# Designing a minibinder against the cyclase DnrD

A lone tryptophan sits among the phenylalanines, acidic side chains and loops of this site on aklanonic acid methyl ester cyclase DnrD, from Legionellaceae. The starting binder is a helical miniprotein of 94 residues. All structures are computed, and each change in binding is a model's estimate for the interface, not a measurement.

Target: MTNAIEKTVRRVFDEMWNQQNAALADELFSPKTSIHFSYDQAANLQDFKEALLQWYRAFPDLTHSIDDLFVSGDKVVTRWHGHGTHRNEFSGIPATGISVFYSGITIFRLDHNQQIAEAWVYSDLNDMITKMQQSQK

Starting binder: SEEERKKRRKLFKKIRKLLKEIAKLLRKRGKKSSGAALFINAAMMLQNVNNIKQLEKIIKILEKILRRLEDNDDDDDEAAVSRAFADIARVLSQ

Predicted complex (target, then binder):
Amino acid sequence: MTNAIEKTVRRVFDEMWNQQNAALADELFSPKTSIHFSYDQAANLQDFKEALLQWYRAFPDLTHSIDDLFVSGDKVVTRWHGHGTHRNEFSGIPATGISVFYSGITIFRLDHNQQIAEAWVYSDLNDMITKMQQSQK
Amino acid sequence: SEEERKKRRKLFKKIRKLLKEIAKLLRKRGKKSSGAALFINAAMMLQNVNNIKQLEKIIKILEKILRRLEDNDDDDDEAAVSRAFADIARVLSQ
């Protein structure tokens, strides 16, 4: 059980993100998944898959690495970082060509099917956006 | 100061409400995949923003796009939201 839920979460980073495979989300996430962001915004599975496609297009070489992983009960906590190159429009910012870096913490709750039923995402994306916007000057 | 923390909490609450309303409208309008994805990115983009003047400017941008979406059920929602996010990004860079 512990190894299985850790494996699911490692595949989110190693395969879904790092191999740009949005369809894998159907295997790794519960159909009823809820993914939480700041300001009480929550994504369902379809929303999340569409966001992945936008991220892949904007940063085609984006790679995430797990820096720490902790398992407690049905939860997996990750500290991670990501890096890539800004190659296409993202959040209204035209391609800048700069190298980007961001980091965060995600808490995953896994269900009895070893799928992600909930996740809570915290990151420093605003710093990355600021650098992208500033590079246009 | 305690006054600034109280003011920021009010501004955060307002942003939370605006993002929720905008996302709801975009989901209803049939362009749901593009609109909802943009609001995921917006929520992440606005995390850790604490400057009161920036927060006030962001609220005005969000209010403007909300009014546009309430008044129009147009095919150009994605472009309008993209322009709003460009405006937010400009605020964050200042």
């Amino acid at each position: 059980m512990t190894n299985a839920i850790e494996k699911t979460v490692r595949r989110v980073f190693d395969e879904m993100w790092n191999q740009q495979n949005a369809a894998l989300a159907d295997e790794l996430f519960s159909p009823k998944t809820s993914i939480h962001f700041s300001y009480d915004q929550a994504a369902n599975l379809q929303d999340f898959k569409e966001a992945l496609l936008q991220w892949y297009r904007a940063f085609p070489d984006l790679t995430h690495s797990i820096d720490d992983l902790f398992v407690s009960g049905d939860k997996v906590v990750t500290r991670w970082h990501g890096h890539g190159t800004h190659r296409n429009e993202f959040s209204g910012i035209p391609a800048t060509g700069i190298s980007v870096f961001y980091s965060g913490i995600t808490i995953f709750r896994l269900d009895h099917n070893q799928q992600i039923a909930e996740a809570w995402v915290y990151s420093d994306l605003n710093d990355m956006i600021t650098k992208m916007q500033q590079s246009q000057k | 100061s305690e006054e600034e923390r109280k003011k920021r909490r009010k501004l955060f609450k307002k942003i939370r409400k605006l993002l929720k309303e905008i996302a709801k409208l975009l989901r209803k309008r049939g362009k749901k995949s593009s609109g909802a994805a943009l609001f995921i990115n917006a929520a992440m983009m606005l995390q850790n923003v604490n400057n009161i003047k920036q927060l006030e400017k962001i609220i005005k941008i969000l209010e403007k796009i909300l009014r546009r979406l309430e008044d129009n059920d147009d095919d150009d929602d994605e472009a309008a939201v993209s322009r709003a996010f460009a405006d937010i990004a400009r605020v964050l860079s200042q």

Every mutation is in the binder. Each variant is built on the running best and compared with it.

## Variant 1

Problem: How does the starting binder respond to A23→K + F39→Y + A86→G?

Solution: Computed binding goes down, so the start remains the running best. K23 gains a salt bridge to target D47, and the new tyrosine hydrogen-bonds to the backbone of target A42. However, G86 almost loses touch with target G92, and binder helix 1 lets go of target Y39. These losses may outweigh the gains.

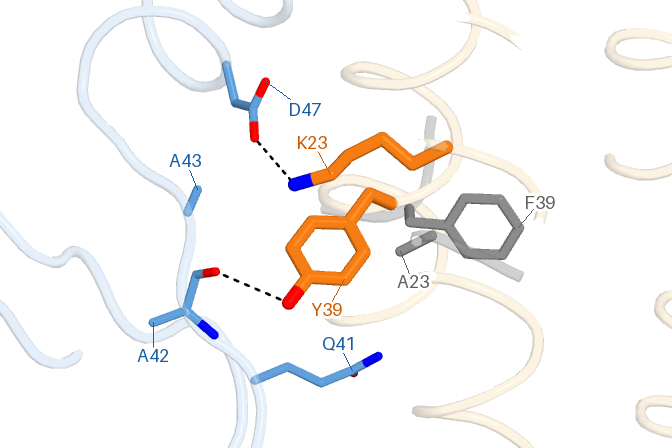
F39→Y and A23→K near target Q41, A42, A43 and D47, with old side chains gray, new ones orange and target residues blue. The close-ups each come from a single predicted structure, whose polar contacts are dashed; the text goes by what most predictions agree on, which may be fewer bonds.

## Variant 2

Problem: What follows from R27→K in helix 1 with A36→G + I40→V in helix 2?

Solution: The set is predicted to strengthen binding and becomes the running best. K27 keeps the salt bridge to target D47 but drops the hydrogen bond to target A42. G36 makes a backbone hydrogen bond to target E50, while V40 retains target F37 and D47 and trades A43 for A51. Smaller side chains may seat helix 2 better, though no mutation is isolated.

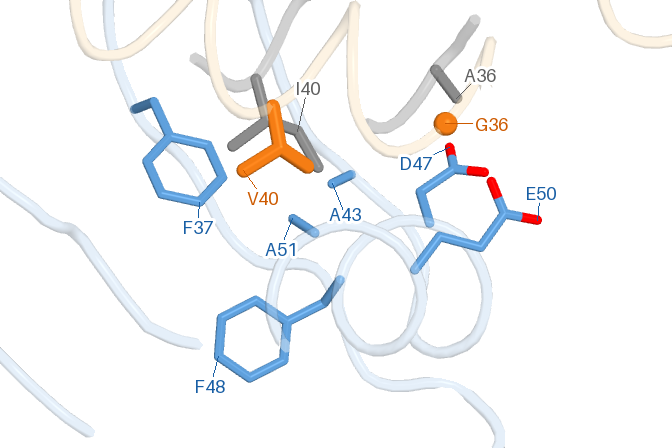
I40→V and A36→G near target F37, D47, E50 and A51.

## Variant 3

Problem: What does A89→E do in helix 4?

Solution: It is predicted to be severely damaging. Alanine rests against target I93 and Q133. Glutamate also reaches target I129, but binder A86 and R90 lose their contacts. A carboxylate between isoleucines probably costs both space and hydration.

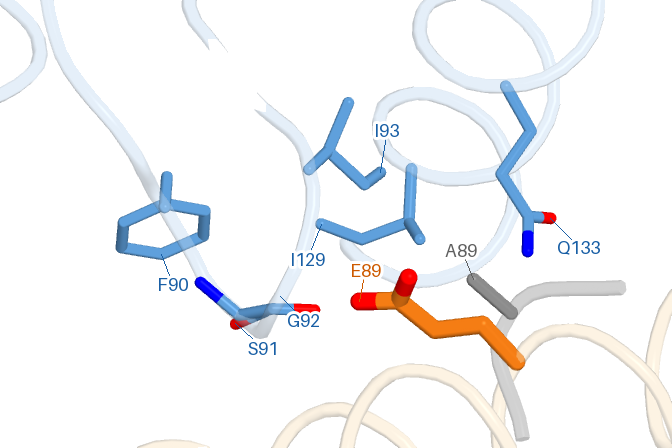
A89→E near target I93, I129 and Q133.

## Variant 4

Problem: How does R16→H + N41→Q + R90→K fare?

Solution: Computed binding falls sharply. Binder N41 hydrogen-bonds to target Q54 and W55, the site's tryptophan, whereas the longer glutamine keeps only the contact with target F90. H16 gives up the salt bridge to target D40, and K90 only grazes target Q133. The amide's changed reach is a plausible but unproven cause.

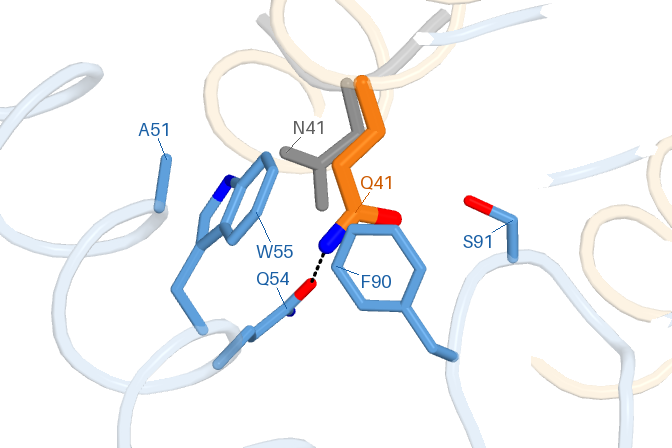
N41→Q near target Q54, W55 and F90.

## Variant 5

Problem: What is the effect of R16→H + G36→H + Q47→M?

Solution: The combination is predicted to destabilize the complex greatly, and the binder cannot be placed reliably. In the running best, binder Q47 hydrogen-bonds to the backbone of target F37, V121 and S123. Methionine has no amide to do this, which may contribute.

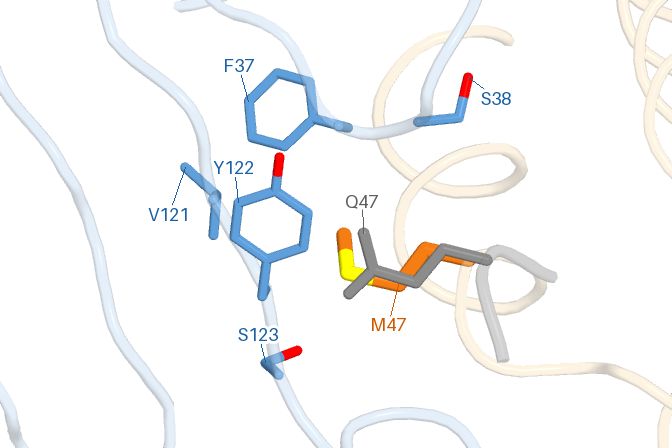
Q47→M near target F37, V121 and S123.

## Variant 6

Problem: How does the binder take M45→W + R90→K + L92→K?

Solution: It is predicted to bind far more weakly, with no dependable arrangement to inspect. In the running best, M45 lies against target I129 and L92 brushes target T130. A rigid indole might crowd the first spot, and lysine might disturb the binder's own packing at the second.

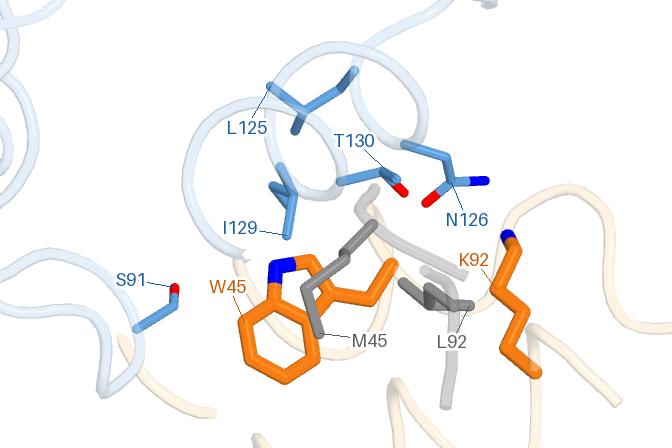
M45→W and L92→K near target L125, I129 and T130.

## Variant 7

Problem: What comes of F12→L + K27→H + Q47→N?

Solution: These mutations are predicted to weaken binding greatly. L12 gains contact with target Y39, but H27 loses the salt bridge to target D47. The shorter N47 still bonds to the backbone of target S123, though no longer to F37 or V121. Glutamine's length may be needed to span these groups.

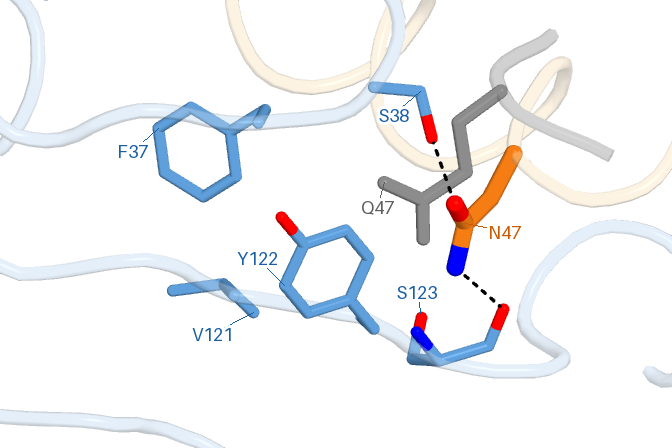
Q47→N near target F37, V121 and S123.

## Variant 8

Problem: What happens with R90→A in helix 4?

Solution: It is predicted to be tolerated, without enough change to replace the running best. Arginine's contact with target Q133 nearly disappears, while binder S34 gains a hydrogen bond to target E50. The arginine appears dispensable.

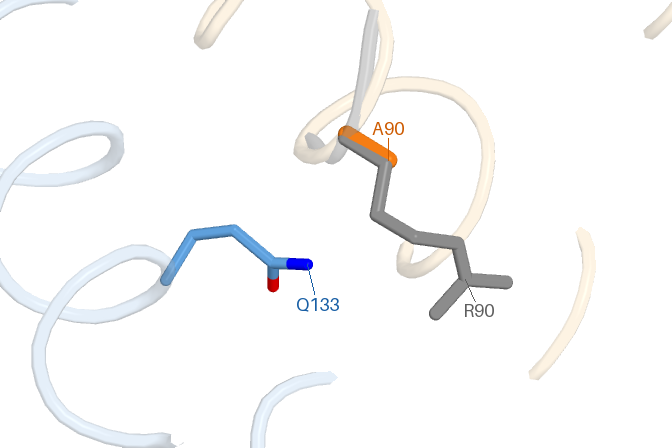
R90→A beside target Q133.

## Variant 9

Problem: Where does M44→V + A86→V + R90→Y lead?

Solution: Computed binding drops steeply. V44 still meets target F37 and L125, and V86 still meets target G92. Y90 finds no lasting partner, binder A89 loses target I93, and binder R16 loses its salt bridge. Branched valine may fill the hydrophobic patch less well than methionine, but the contacts do not settle the cause.

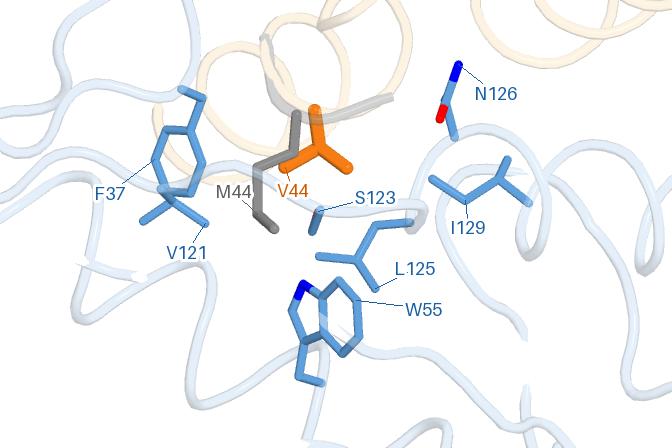
M44→V near target F37, W55 and L125.

## Variant 10

Problem: What does R16→Y do in helix 1?

Solution: The mutation is predicted to be advantageous and joins the running best. Tyrosine surrenders the salt bridge to target D40 and lies against target S38 and Q41, while binder K20 gains a hydrogen bond to the backbone of target A42. A broad ring seems to suit this loop better than a charge pair does.

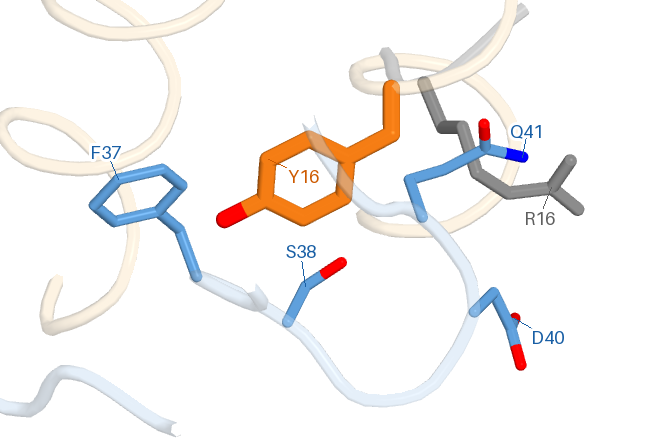
R16→Y near target S38, D40 and Q41.

## Variant 11

Problem: What results from Y16→E + G36→S + A89→M?

Solution: The variant is predicted to bind much more weakly, and its position on the target is uncertain. Glutamate replaces the ring with a negative charge near target D40. Methionine adds bulk by target I93, where variant 3 already suggests little room. Either could contribute, as could S36.

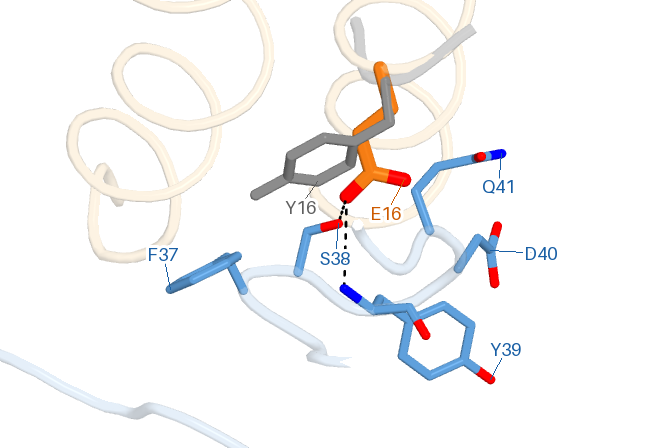
Y16→E near target S38, D40 and Q41.

## Variant 12

Problem: How does N48→H fare in the loop after helix 2?

Solution: It is predicted to destabilize the complex. Histidine preserves asparagine's hydrogen bond to the backbone of target S123, although binder K20 loses its bond to target A42. The local contacts do not explain the decline.

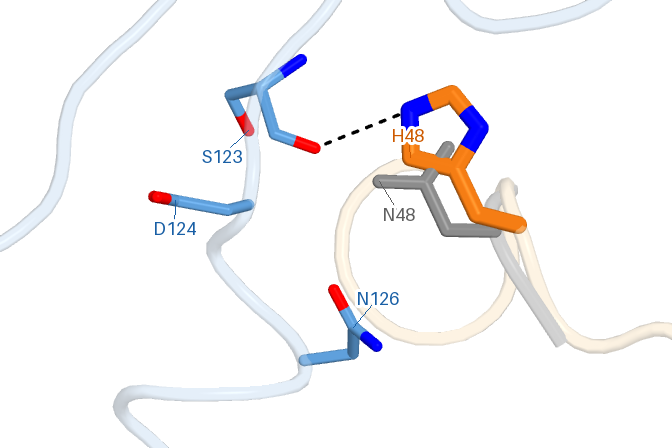
N48→H near target S123, D124 and N126.

## Variant 13

Problem: What does S82→T change in helix 4?

Solution: Computed binding stays about level, and serine is kept. Both residues merely skim target E89 and G92, so the extra methyl probably has little to press against.

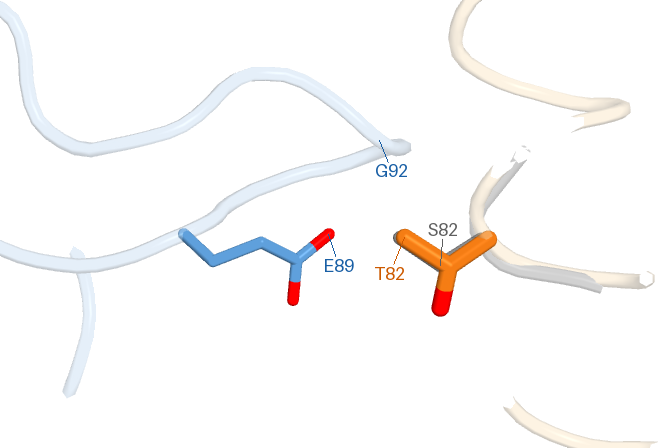
S82→T near target E89 and G92.

## Variant 14

Problem: What does F39→Y do by itself in helix 2?

Solution: It is predicted to be tolerated, and the running best stands. The ring keeps target A43 and exchanges target Q41 for A42. This hints that the other mutations drive the loss in variant 1, although the background differs.

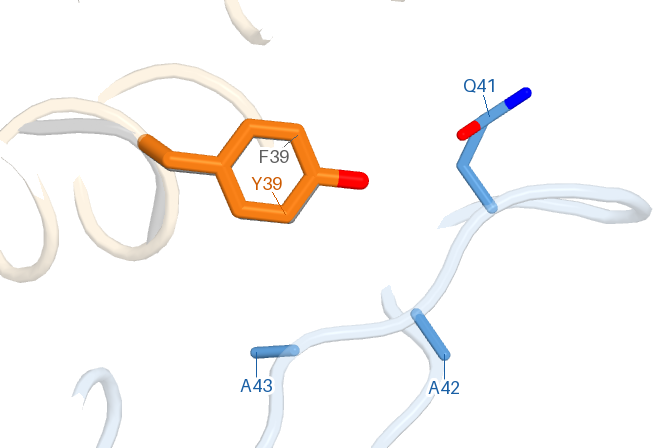
F39→Y near target Q41, A42 and A43.

## Variant 15

Problem: What is the outcome of A37→N + A86→S + L92→F?

Solution: The set is predicted to be very damaging. N37 adds a hydrogen bond to target Q54, S86 keeps target G92, and F92 reaches target N126 and I129. Yet binder A89 parts from target I93 and Q133. Added bulk may shift the helices, so new contacts need not mean a better fit.

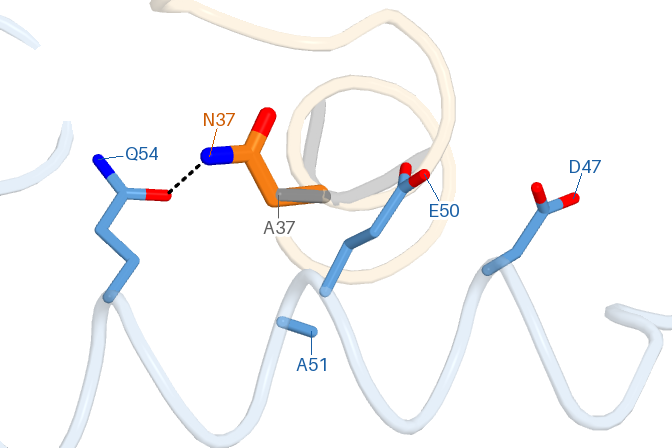
A37→N near target E50, A51 and Q54.

## Variant 16

Problem: How does F85→M behave in helix 4?

Solution: Computed binding is essentially unchanged, so phenylalanine stays. Methionine covers target S91 as the ring does, suggesting that aromaticity is unnecessary here.

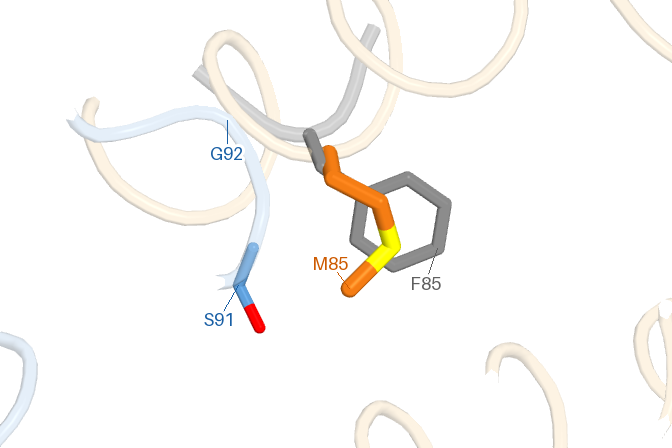
F85→M near target S91 and G92.

## Variant 17

Problem: What does A37→V do in helix 2?

Solution: It is predicted to weaken binding severely. Alanine nestles against target E50, A51 and Q54, but valine retains only Q54, and binder G36 loses its backbone bond to target E50. The branched side chain probably pushes the helices apart, consistent with the result for asparagine in variant 15.

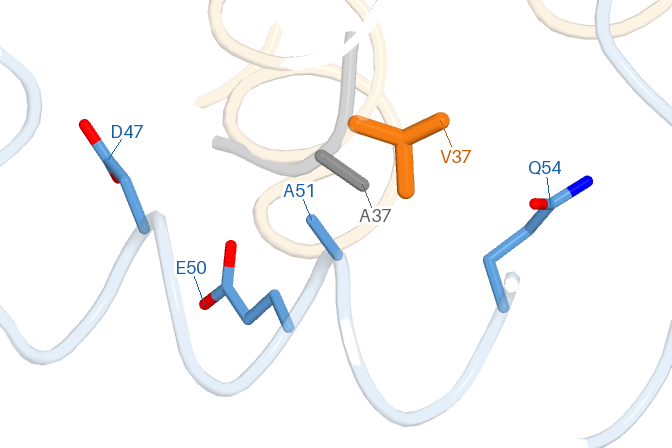
A37→V near target E50, A51 and Q54.

## Variant 18

Problem: What follows from G36→R + A43→S + R90→K?

Solution: Together they are predicted to stabilize the complex, giving a new running best. R36 gives up glycine's backbone bond but stretches along target Q46, D47 and E50, forming a salt bridge with D47. S43 eases away from target F37, and K90 keeps target Q133. Charge complementarity at R36 is a likely contributor, though it is not tested alone.

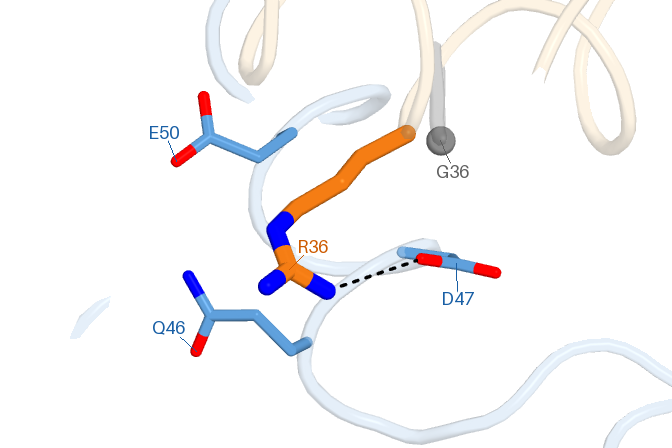
G36→R near target Q46, D47 and E50.

## What the predictions favor

The overall best is variant 18, predicted to bind far more tightly than the start. It carries R16→Y + R27→K + A36→R + I40→V + A43→S + R90→K.

Final binder: SEEERKKRRKLFKKIYKLLKEIAKLLKKRGKKSSGRALFVNASMMLQNVNNIKQLEKIIKILEKILRRLEDNDDDDDEAAVSRAFADIAKVLSQ

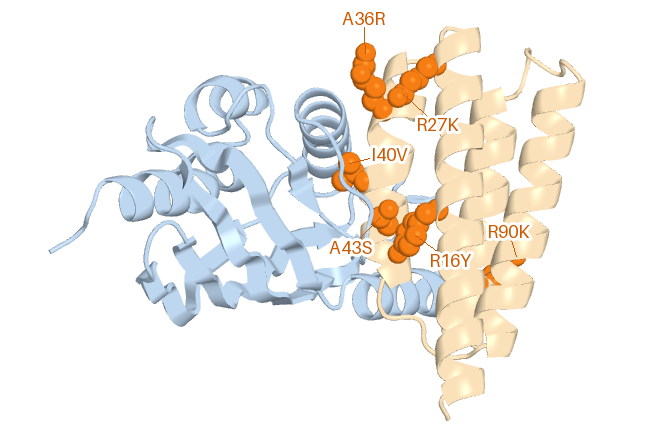
The final complex, with the target pale blue, the binder pale orange and side chains that differ from the start as orange spheres.

Binder helix 2 carries most of the modelled interface. The predictions favor a tiny side chain at binder position 37, against target A51, and hydrophobic V40, M44 and M45 facing target F37, L125 and I129. They also favor keeping the binder's amides: N41 for target Q54 and W55, and Q47 and N48 for the target backbone around S123. Support for M44, M45, N41 and Q47 comes only from combined mutations.

On the flanks, the favored binder has tyrosine at 16 against target S38 and Q41, arginine at 36 beside the target's acidic D47 and E50, and alanine at 89 against target I93. Binder positions 39, 82 and 85 accept conservative changes, and 90 accepts alanine. The predictions argue against enlarging A37, putting charge or bulk at A89, or changing the reach of the binder's hydrogen-bonding amides.